The target is a conjugal transfer protein from Bacillota, possibly a single domain of it.

Target sequence: MQKAANFCVDENGWIHCPECKCRTRTKIKRETVIKFFPIFCPKCKYECLIDVENMNIKLSVEPDIMS

Starting antibody Fv, with each chain numbered sequentially: VH: QVQLVQSGAEVKKPGSSVKVSCKASGYTYSDAVYNWVRQAPGQGLEYLGIISTYKGNTNYNEKFKGRVTITADKSTSTAYMELSSLRSEDTAVYYCARGSDDSNDVDTGYIVWGQGTMVTVSS VL: DVVMTQSPLSLPVTLGQPASISCRSSQSLTDENGYTSLYWFQQRPGQSPRRLIYQASTRDSGVPDRFSGSGSGTDFTLKISRVEAEDVGVYYCMQDLTRTDTFGQGTKLEIK

Here is the predicted structure of the unmutated complex.
């Protein structure tokens, strides 16, 4: 079961870190579609891979089984 | 304004441990990221690690792997840095730093600095 | 780790004259959005460091406008347009692009 990431996107499109609430340096738009994107929080050093679509952010799922 | 007050100077023997405290006072958020940095006499600044008090996330400079432990007590607004297995090369002033309330969401830390704690490691 | 290299390491300056400090990083600090993960700090004798500049060129509150930062990518400069006695100290660049923050070696500014 994939757990939904607790990411926030502010009104200007900036992704905020789920571990410290600090704004990251990654900005997205409504048109942004990304898979397996590395995100990094410079303040608390949290990093992970994310998928983005329709301003929705979730942790990437490893593709060890593809159909 | 947020102020960081660190514990006093320490003289330690090689092989022992030191734990430096960093107490935040004044108006501040309950959650913060604390940076820890050191400066050997006559030398530059060196990153040790951080703790975020929101969820307890830590990051350590790999140079100190296994020797540095950073903790925090939210109820007292105090962060701690413990360095174990001390060597003479660990003689330095140890600093804590964090963001202010005005800048918590804007950019990285290192805005408010403690006064520094001299740790001397000698036999 | 990103290596930060400053020059000069010692900078004697006459009061009222300009000063310029260079910082070079081992990899680009400027991302595709134009954000540059570079900072300048001042450490006066006997004091804790003080942040002067973030994002390569933005002065922190309370920093005199005689201080300016510039550069992008791997090459950065801190300038003081007219050096004053209170500017004596050591200046450090720093990057936070990666999980280990790294500082330059420092540039000691002295009045000659």
């Amino acid at each position: 079961m994939q757990k939904a990431a607790n990411f926030c996107v502010d009104e200007n499109g900036w992704i905020h870190c789920p571990e410290c609430k600090c704004r990251t340096r990654t900005k997205i738009k409504r048109e942004t579609v990304i898979k397996f994107f590395p995100i990094f929080c410079p303040k608390c050093k949290y990093e992970c891979l994310i998928d983005v679509e329709n301003m929705n952010i979730k942790l990437s799922v490893e593709p060890d089984i593809m159909s | 304004q947020v102020q960081l007050v660190q514990s006093g100077a320490e003289v330690k023997k090689p092989g022992s441990s030191v734990k430096v405290s960093c107490k935040a006072s004044g108006y501040t958020y309950s959650d913060a990221v604390y940076n820890w940095v050191r400066q050997a006499p006559g030398q530059g600044l060196e990153y040790l690690g951080i703790i975020s008090t929101y969820k307890g996330n830590t990051n350590y400079n790999e140079k100190f792997k296994g020797r540095v432990t950073i903790t925090a007590d939210k109820s007292t607004s105090t962060a701690y840095m413990e360095l174990s297995s001390l060597r003479s090369e660990d003689t330095a002033v140890y600093y804590c730093a964090r963001g202010s309330d005005d800048s918590n969401d804007v950019d990285t830390g290192y805005i408010v600095w403690g006064q520094g704690t001299m740790v001397t490691v000698s036999s | 780790d990103v290596v930060m290299t400053q020059s000069p390491l010692s900078l004697p300056v006459t009061l009222g004259q300009p000063a310029s400090i260079s910082c070079r990083s081992s990899q680009s600090l400027t991302d595709e959005n134009g954000y540059t993960s570079l900072y300048w700090f001042q450490q006066r004798p006997g004091q804790s460091p003080r942040r002067l500049i973030y994002q390569a060129s933005t002065r922190d509150s309370g920093v005199p406008d005689r201080f300016s930062g510039s550069g992008s990518g791997t090459d950065f400069t801190l300038k003081i347009s007219r050096v004053e006695a209170e500017d004596v100290g050591v200046y450090y660049c720093m990057q936070d692009l990666t999980r280990t923050d790294t500082f330059g070696q420092g540039t000691k500014l002295e009045i000659k």

All structures and binding outcomes described here are computed, not measured.

## Variant 1: VH V33D + VL R99I

VH Val33, in CDR-H1, rests against target Cys20 and Lys43, while VL Arg99, in CDR-L3, grazes target Phe40, Lys45 and Glu47. The predicted change in binding for V33D + R99I is a large decrease, and the starting design is retained.

The variant cannot be placed reliably on the target, so its contacts are unknown. Burying a carboxylate where valine sat may be costly, but the two mutations cannot be judged separately.

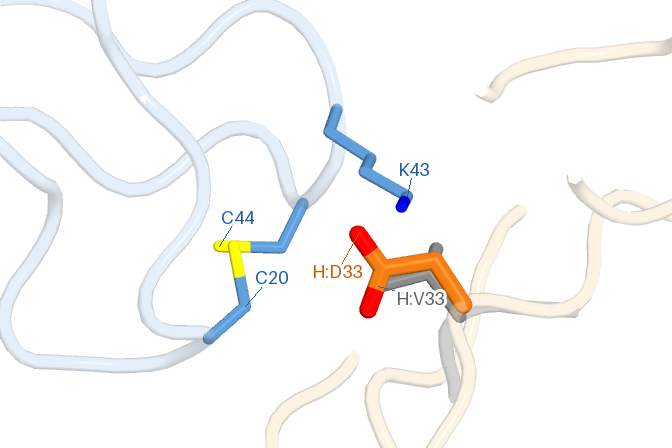
VH V33D, overlaid on the earlier pose near target Cys20, Lys43 and Cys44, with the old side chain gray, the new one orange and target residues blue. Here and below, any dashes link polar atoms that lie close in one sampled model; some don't hold up in repeat predictions, and the text doesn't count them.

## Variant 2: VH N59D

VH Asn59, in CDR-H2, lies against target Lys45. When N59D is introduced, predicted binding is essentially unchanged, and the mutation is set aside.

The aspartate touches the same lysine without forming a salt bridge, so proximity of opposite charges appears insufficient here. Elsewhere, VH Asp31 loses its salt bridge to target Lys21, and VH Ser52 its hydrogen bond to the backbone of target Glu19.

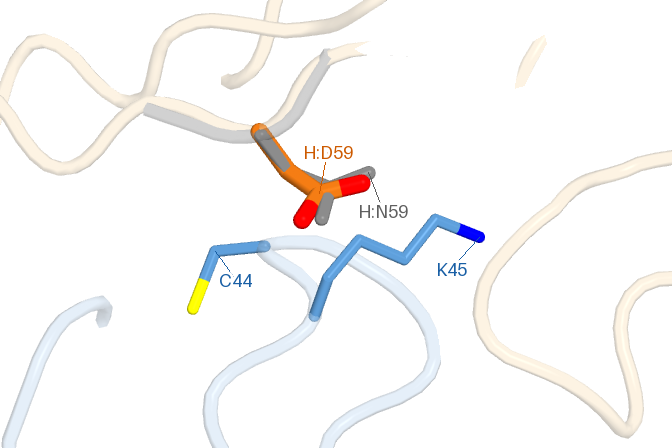
VH N59D with target Cys44 and Lys45.

## Variant 3: VH V106P + VH T108D

In CDR-H3, VH Val106 only brushes target Arg23, and VH Thr108 has no lasting contact. V106P + T108D makes the antibody a stronger predicted binder, and this becomes the best design so far.

The proline sits against target Cys22 and Arg23, and the backbones of VH Asp108 and Asp105 hydrogen-bond to target Lys43. VH Asn104 now meets target Lys21 and pairs backbone to backbone with target Arg23. Proline may hold the loop in a shape that presents its main chain to the target, although either mutation could contribute.

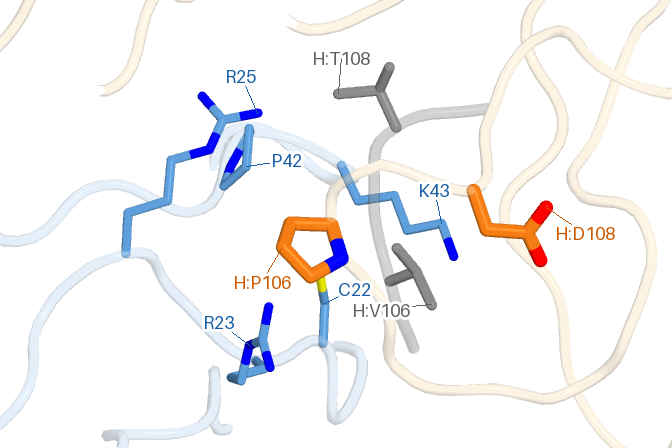
VH V106P + T108D, with the earlier binder overlaid on the new pose, near target Cys22, Arg23, Arg25, Pro42 and Lys43.

## Variant 4: VH G109V + VL Y39F

VH Gly109, in CDR-H3, makes no persistent contact, whereas VL Tyr39, in CDR-L1, hydrogen-bonds to target Arg25. The computed effect of G109V + Y39F is favorable for binding, and both mutations are carried forward.

The valine lies against target Lys43. The phenylalanine, lacking a hydroxyl, gives up the hydrogen bond and only skims the arginine. Added packing and a less flexible CDR-H3 may outweigh that loss, but neither mutation is tested alone.

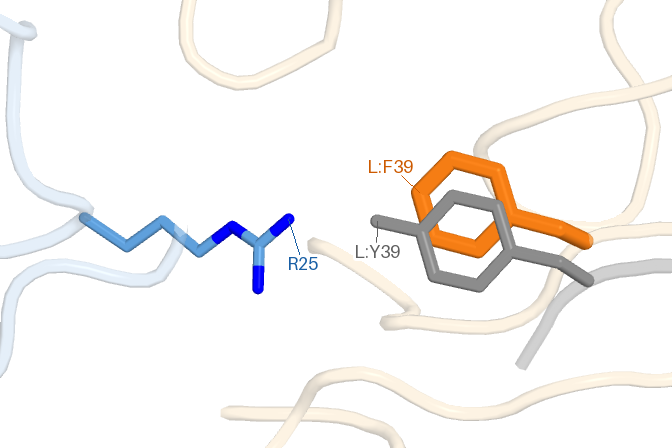
VL Y39F with target Arg25.

## Variant 5: VH I50E

VH Ile50, in CDR-H2, presses against target Cys44. For I50E, the predicted verdict on binding is unfavorable, and isoleucine stays.

The glutamate keeps that contact and forms a salt bridge with target Lys45. VH Asp108 also gains one with target Lys43, and VL Asn33 reaches target Trp14. These gains do not explain the outcome. Stripping water from the carboxylate may cost more than the ion pairs return.

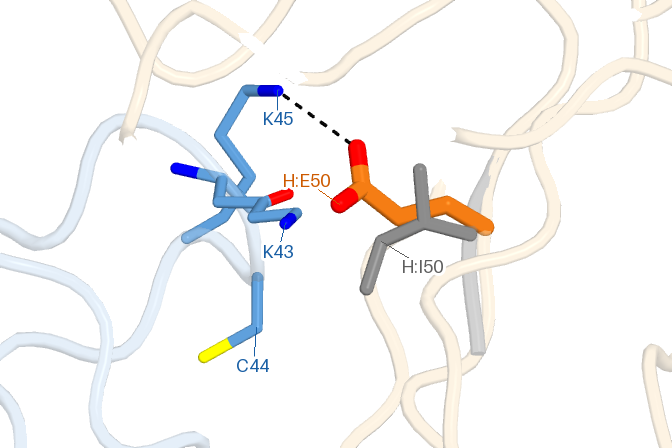
VH I50E with target Lys43, Cys44 and Lys45.

## Variant 6: VH N57D + VH D107P

VH Asn57, in CDR-H2, hydrogen-bonds to the backbone of target Cys44, and VH Asp107, in CDR-H3, lightly touches target Arg25. The modelled change in binding for N57D + D107P is a large decrease, and neither mutation is kept.

The new aspartate loses the hydrogen bond and lies near the like charge of target Glu19, while the proline has no stable contact. Backbone bonds from VH Ser103 and Asp105 to target Lys43 disappear, although salt bridges form elsewhere. Charge repulsion and a distorted loop are both plausible causes.

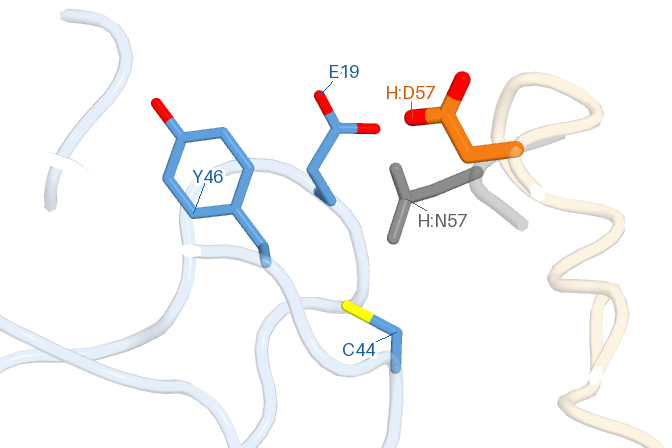
VH N57D with target Glu19, Cys44 and Tyr46.

## Variant 7: VH I50Q

VH Ile50, which contacts target Cys44, is now exchanged for a neutral polar residue. I50Q renders the antibody a weaker predicted binder and is dropped.

The glutamine hydrogen-bonds to the backbone of target Lys43 and leans on target Lys45, while other contacts rearrange. Since glutamate and glutamine both lose ground despite new polar bonds, this position probably prefers a nonpolar side chain.

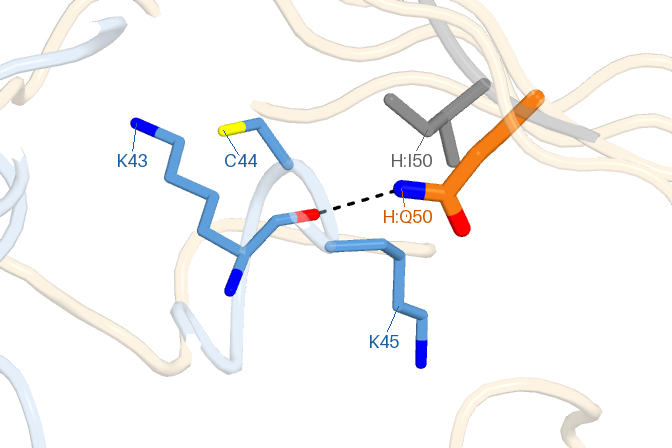
VH I50Q with target Lys43, Cys44 and Lys45.

## Variant 8: VL D96E

VL Asp96, in CDR-L3, forms a salt bridge with target Arg25. The predicted effect of D96E on binding is neutral, so aspartate remains.

Glutamate makes the same salt bridge, suggesting that the site can absorb an extra methylene when the charge is preserved.

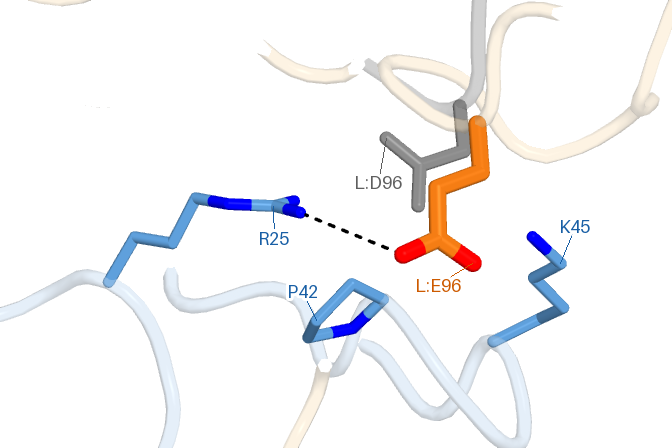
VL D96E with target Arg25, Pro42 and Lys45.

## Variant 9: VH N57R + VL T98Q

VH Asn57 hydrogen-bonds to the backbone of target Cys44, and VL Thr98, in CDR-L3, just reaches target Phe40 and Lys45. For N57R + T98Q, the computed binding verdict is neutral, and the best design so far stands.

The arginine bonds to the backbones of target Cys44 and Lys45 and lies along target Glu19, Cys44 and Tyr46. The glutamine remains marginal. Unlike aspartate, arginine can still donate hydrogen bonds, which may explain its acceptance, though its extra contacts bring no evident benefit.

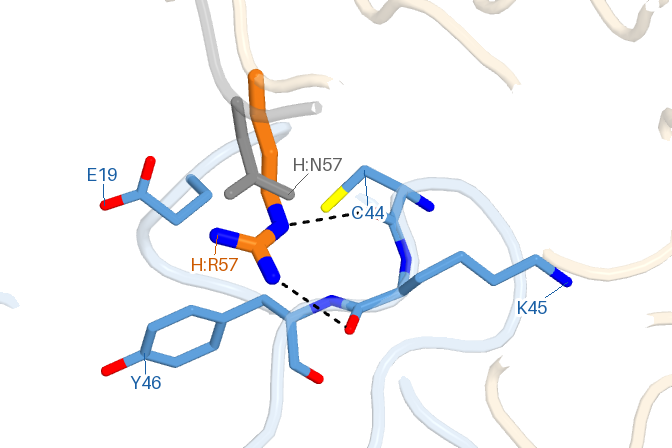
VH N57R with target Glu19, Cys44, Lys45 and Tyr46.

## Variant 10: VH N59E + VH N104D

VH Asn59 touches target Lys45. VH Asn104 contacts target His16 and Lys21 and shares a main-chain hydrogen bond with target Arg23. Essentially no change in binding is predicted for N59E + N104D, and neither mutation is adopted.

The glutamate, like aspartate before it, touches the lysine without a salt bridge. VH Asp104 loses the packing contacts but keeps the main-chain bond, which may be what matters more at this position.

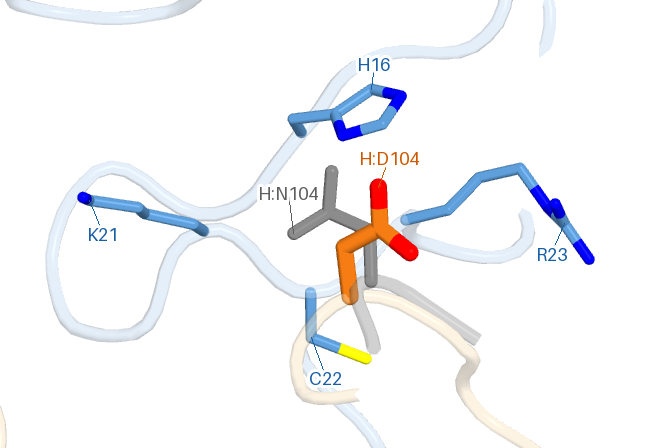
VH N104D with target His16, Lys21, Cys22 and Arg23.

## Variant 11: VL Y35N

VL Tyr35, in CDR-L1, lies against target Arg25 and hydrogen-bonds to it. When Y35N is introduced into the best design so far, predicted binding improves, and the mutation is carried forward.

The asparagine contacts both target Trp14 and Arg25 and bonds to the arginine's backbone. VH Asp107 and Asp108 gain salt bridges with target Arg25 and Lys43, respectively, and VH Ile50 reaches target Lys45. The smaller side chain may let the surrounding loops settle more closely.

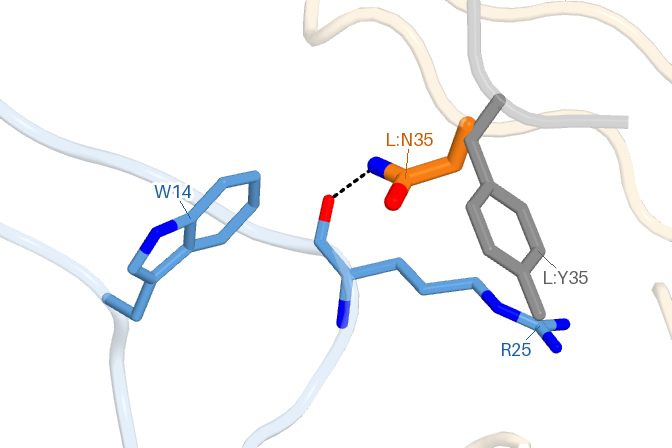
VL Y35N with target Trp14 and Arg25.

## Variant 12: VL R99K

VL Arg99 now forms a salt bridge with target Glu47. R99K makes the antibody neither a stronger nor a weaker predicted binder, and arginine stays.

Lysine preserves the salt bridge and rests on target Phe40 and Glu47. Either positive side chain seems to serve.

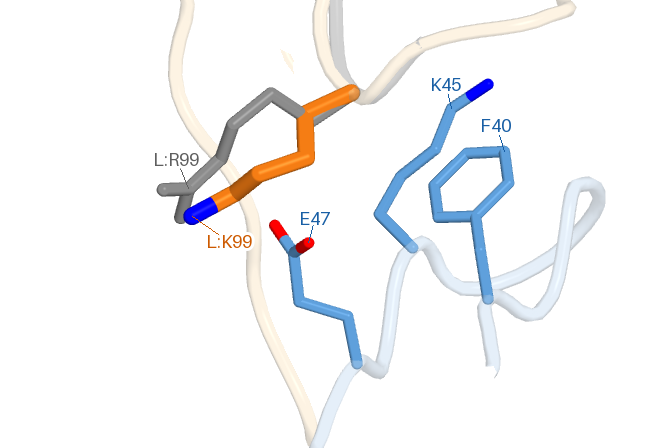
VL R99K with target Phe40, Lys45 and Glu47.

## Variant 13: VH P106V + VL D96L

VH Pro106 sits against target Cys22 and Arg23, and VL Asp96 pairs with target Arg25. The modelled effect of P106V + D96L is unfavorable for binding, and both are discarded.

The restored valine keeps the proline's contacts and adds target Pro42. The leucine also touches that residue but cannot form the salt bridge, and VL Asn35 loses its bond to the backbone of target Arg25. Poorer recognition of this arginine is a likely cause, although a more flexible CDR-H3 could contribute.

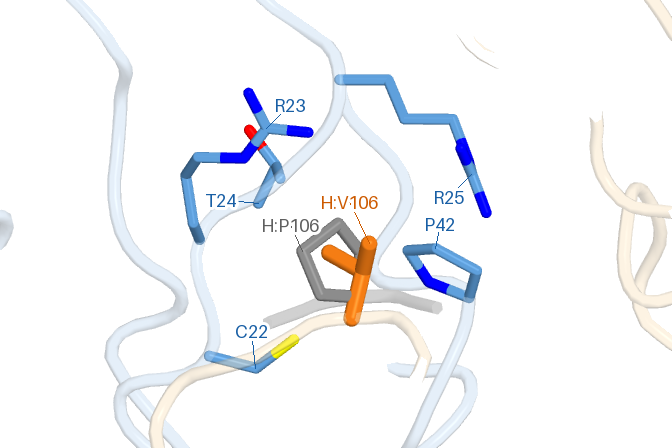
VH P106V with target Cys22, Arg23, Thr24, Arg25 and Pro42.

## Variant 14: VH K55Y + VL R99Q

VH Lys55, in CDR-H2, hydrogen-bonds to the backbone of target Pro18 and lies against target Glu19, while VL Arg99 pairs with target Glu47. For K55Y + R99Q, the predicted binding verdict is unfavorable, and neither is retained.

The tyrosine still touches target Glu19 but trades the backbone bond for one to target Lys21. The glutamine contacts target Phe40 and hydrogen-bonds to target Glu47 and the Lys45 backbone. Each mutation removes a positive charge beside a target glutamate, a loss that neutral hydrogen bonds may not repay.

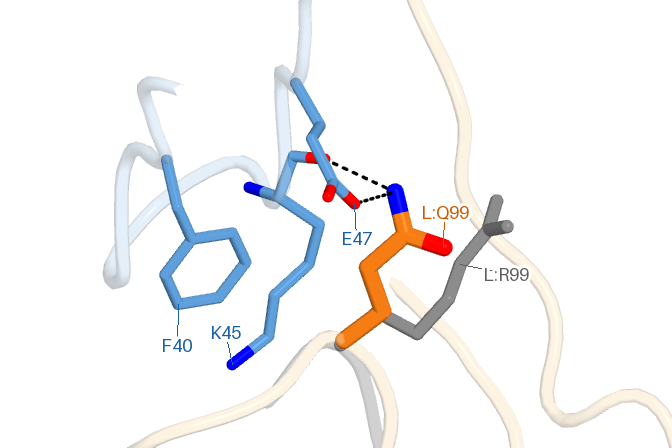
VL R99Q with target Phe40, Lys45 and Glu47.

## Variant 15: VL S37F + VL R99Y

VL Ser37, in CDR-L1, hydrogen-bonds to target Arg25, and VL Arg99 holds its salt bridge with target Glu47. The computed change in binding for S37F + R99Y is a large decrease, leaving the best design so far unchanged.

The phenylalanine lies against target Arg25 without a hydrogen bond, and VL Asn35 loses its bond to that residue's backbone. The tyrosine touches target Phe40 and hydrogen-bonds to target Glu47. Crowding around the target arginine, loss of the ion pair, or both may be responsible.

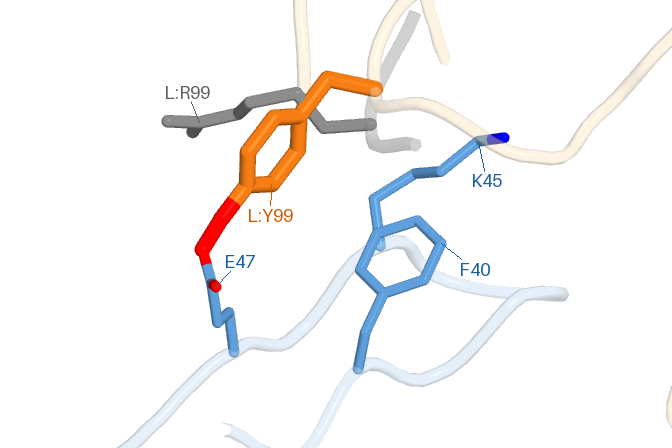
VL R99Y with target Phe40, Lys45 and Glu47.

## The overall best design

Variant 11 is the overall best, carrying VH V106P + T108D + G109V and VL Y35N + Y39F. It is predicted to bind far better than the starting design, with moderate confidence in the modelled interface.

Final sequence: VH: QVQLVQSGAEVKKPGSSVKVSCKASGYTYSDAVYNWVRQAPGQGLEYLGIISTYKGNTNYNEKFKGRVTITADKSTSTAYMELSSLRSEDTAVYYCARGSDDSNDPDDVYIVWGQGTMVTVSS VL: DVVMTQSPLSLPVTLGQPASISCRSSQSLTDENGNTSLFWFQQRPGQSPRRLIYQASTRDSGVPDRFSGSGSGTDFTLKISRVEAEDVGVYYCMQDLTRTDTFGQGTKLEIK

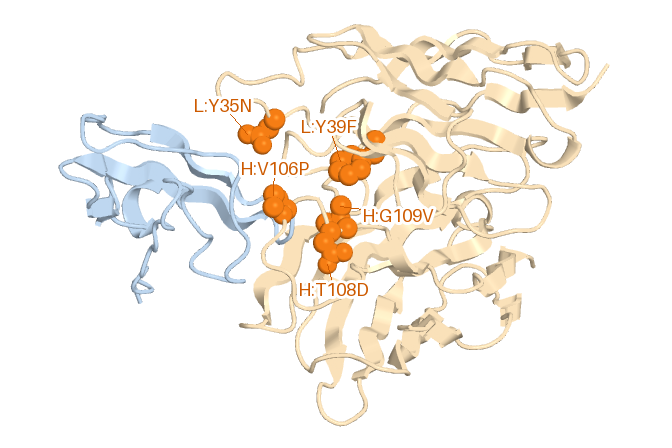
The final complex, with the target pale blue, the binder pale orange and side chains that differ from the start as orange spheres.

The predictions favor a binder that surrounds target Arg25 with compact polar and acidic side chains: asparagine at VL 35, serine at VL 37, either acid at VL 96 and aspartate at VH 107. They also favor a CDR-H3 whose backbone bonds to target Arg23 and Lys43. Here that loop carries VH Pro106, Asp108 and Val109, whose individual contributions are unresolved.

Near target Lys43 and Cys44, the predictions favor nonpolar packing from VH 50 and probably VH 33, with a hydrogen-bond donor at VH 57. Positive side chains at VH 55 and VL 99 appear to suit target Glu19 and Glu47. VL Asp101 pairs with target Lys45, and a further acid at VH 59 brings no predicted gain.

The predictions argue against polar replacements at VH 50. Less directly, through paired mutations, they argue against acids at VH 33 or 57, proline at VH 107, bulk at VL 37 and removal of the charges at VH 55, VL 96 or VL 99. Extra contacts alone are a poor guide, since several variants gain them while predicted binding stays level or falls.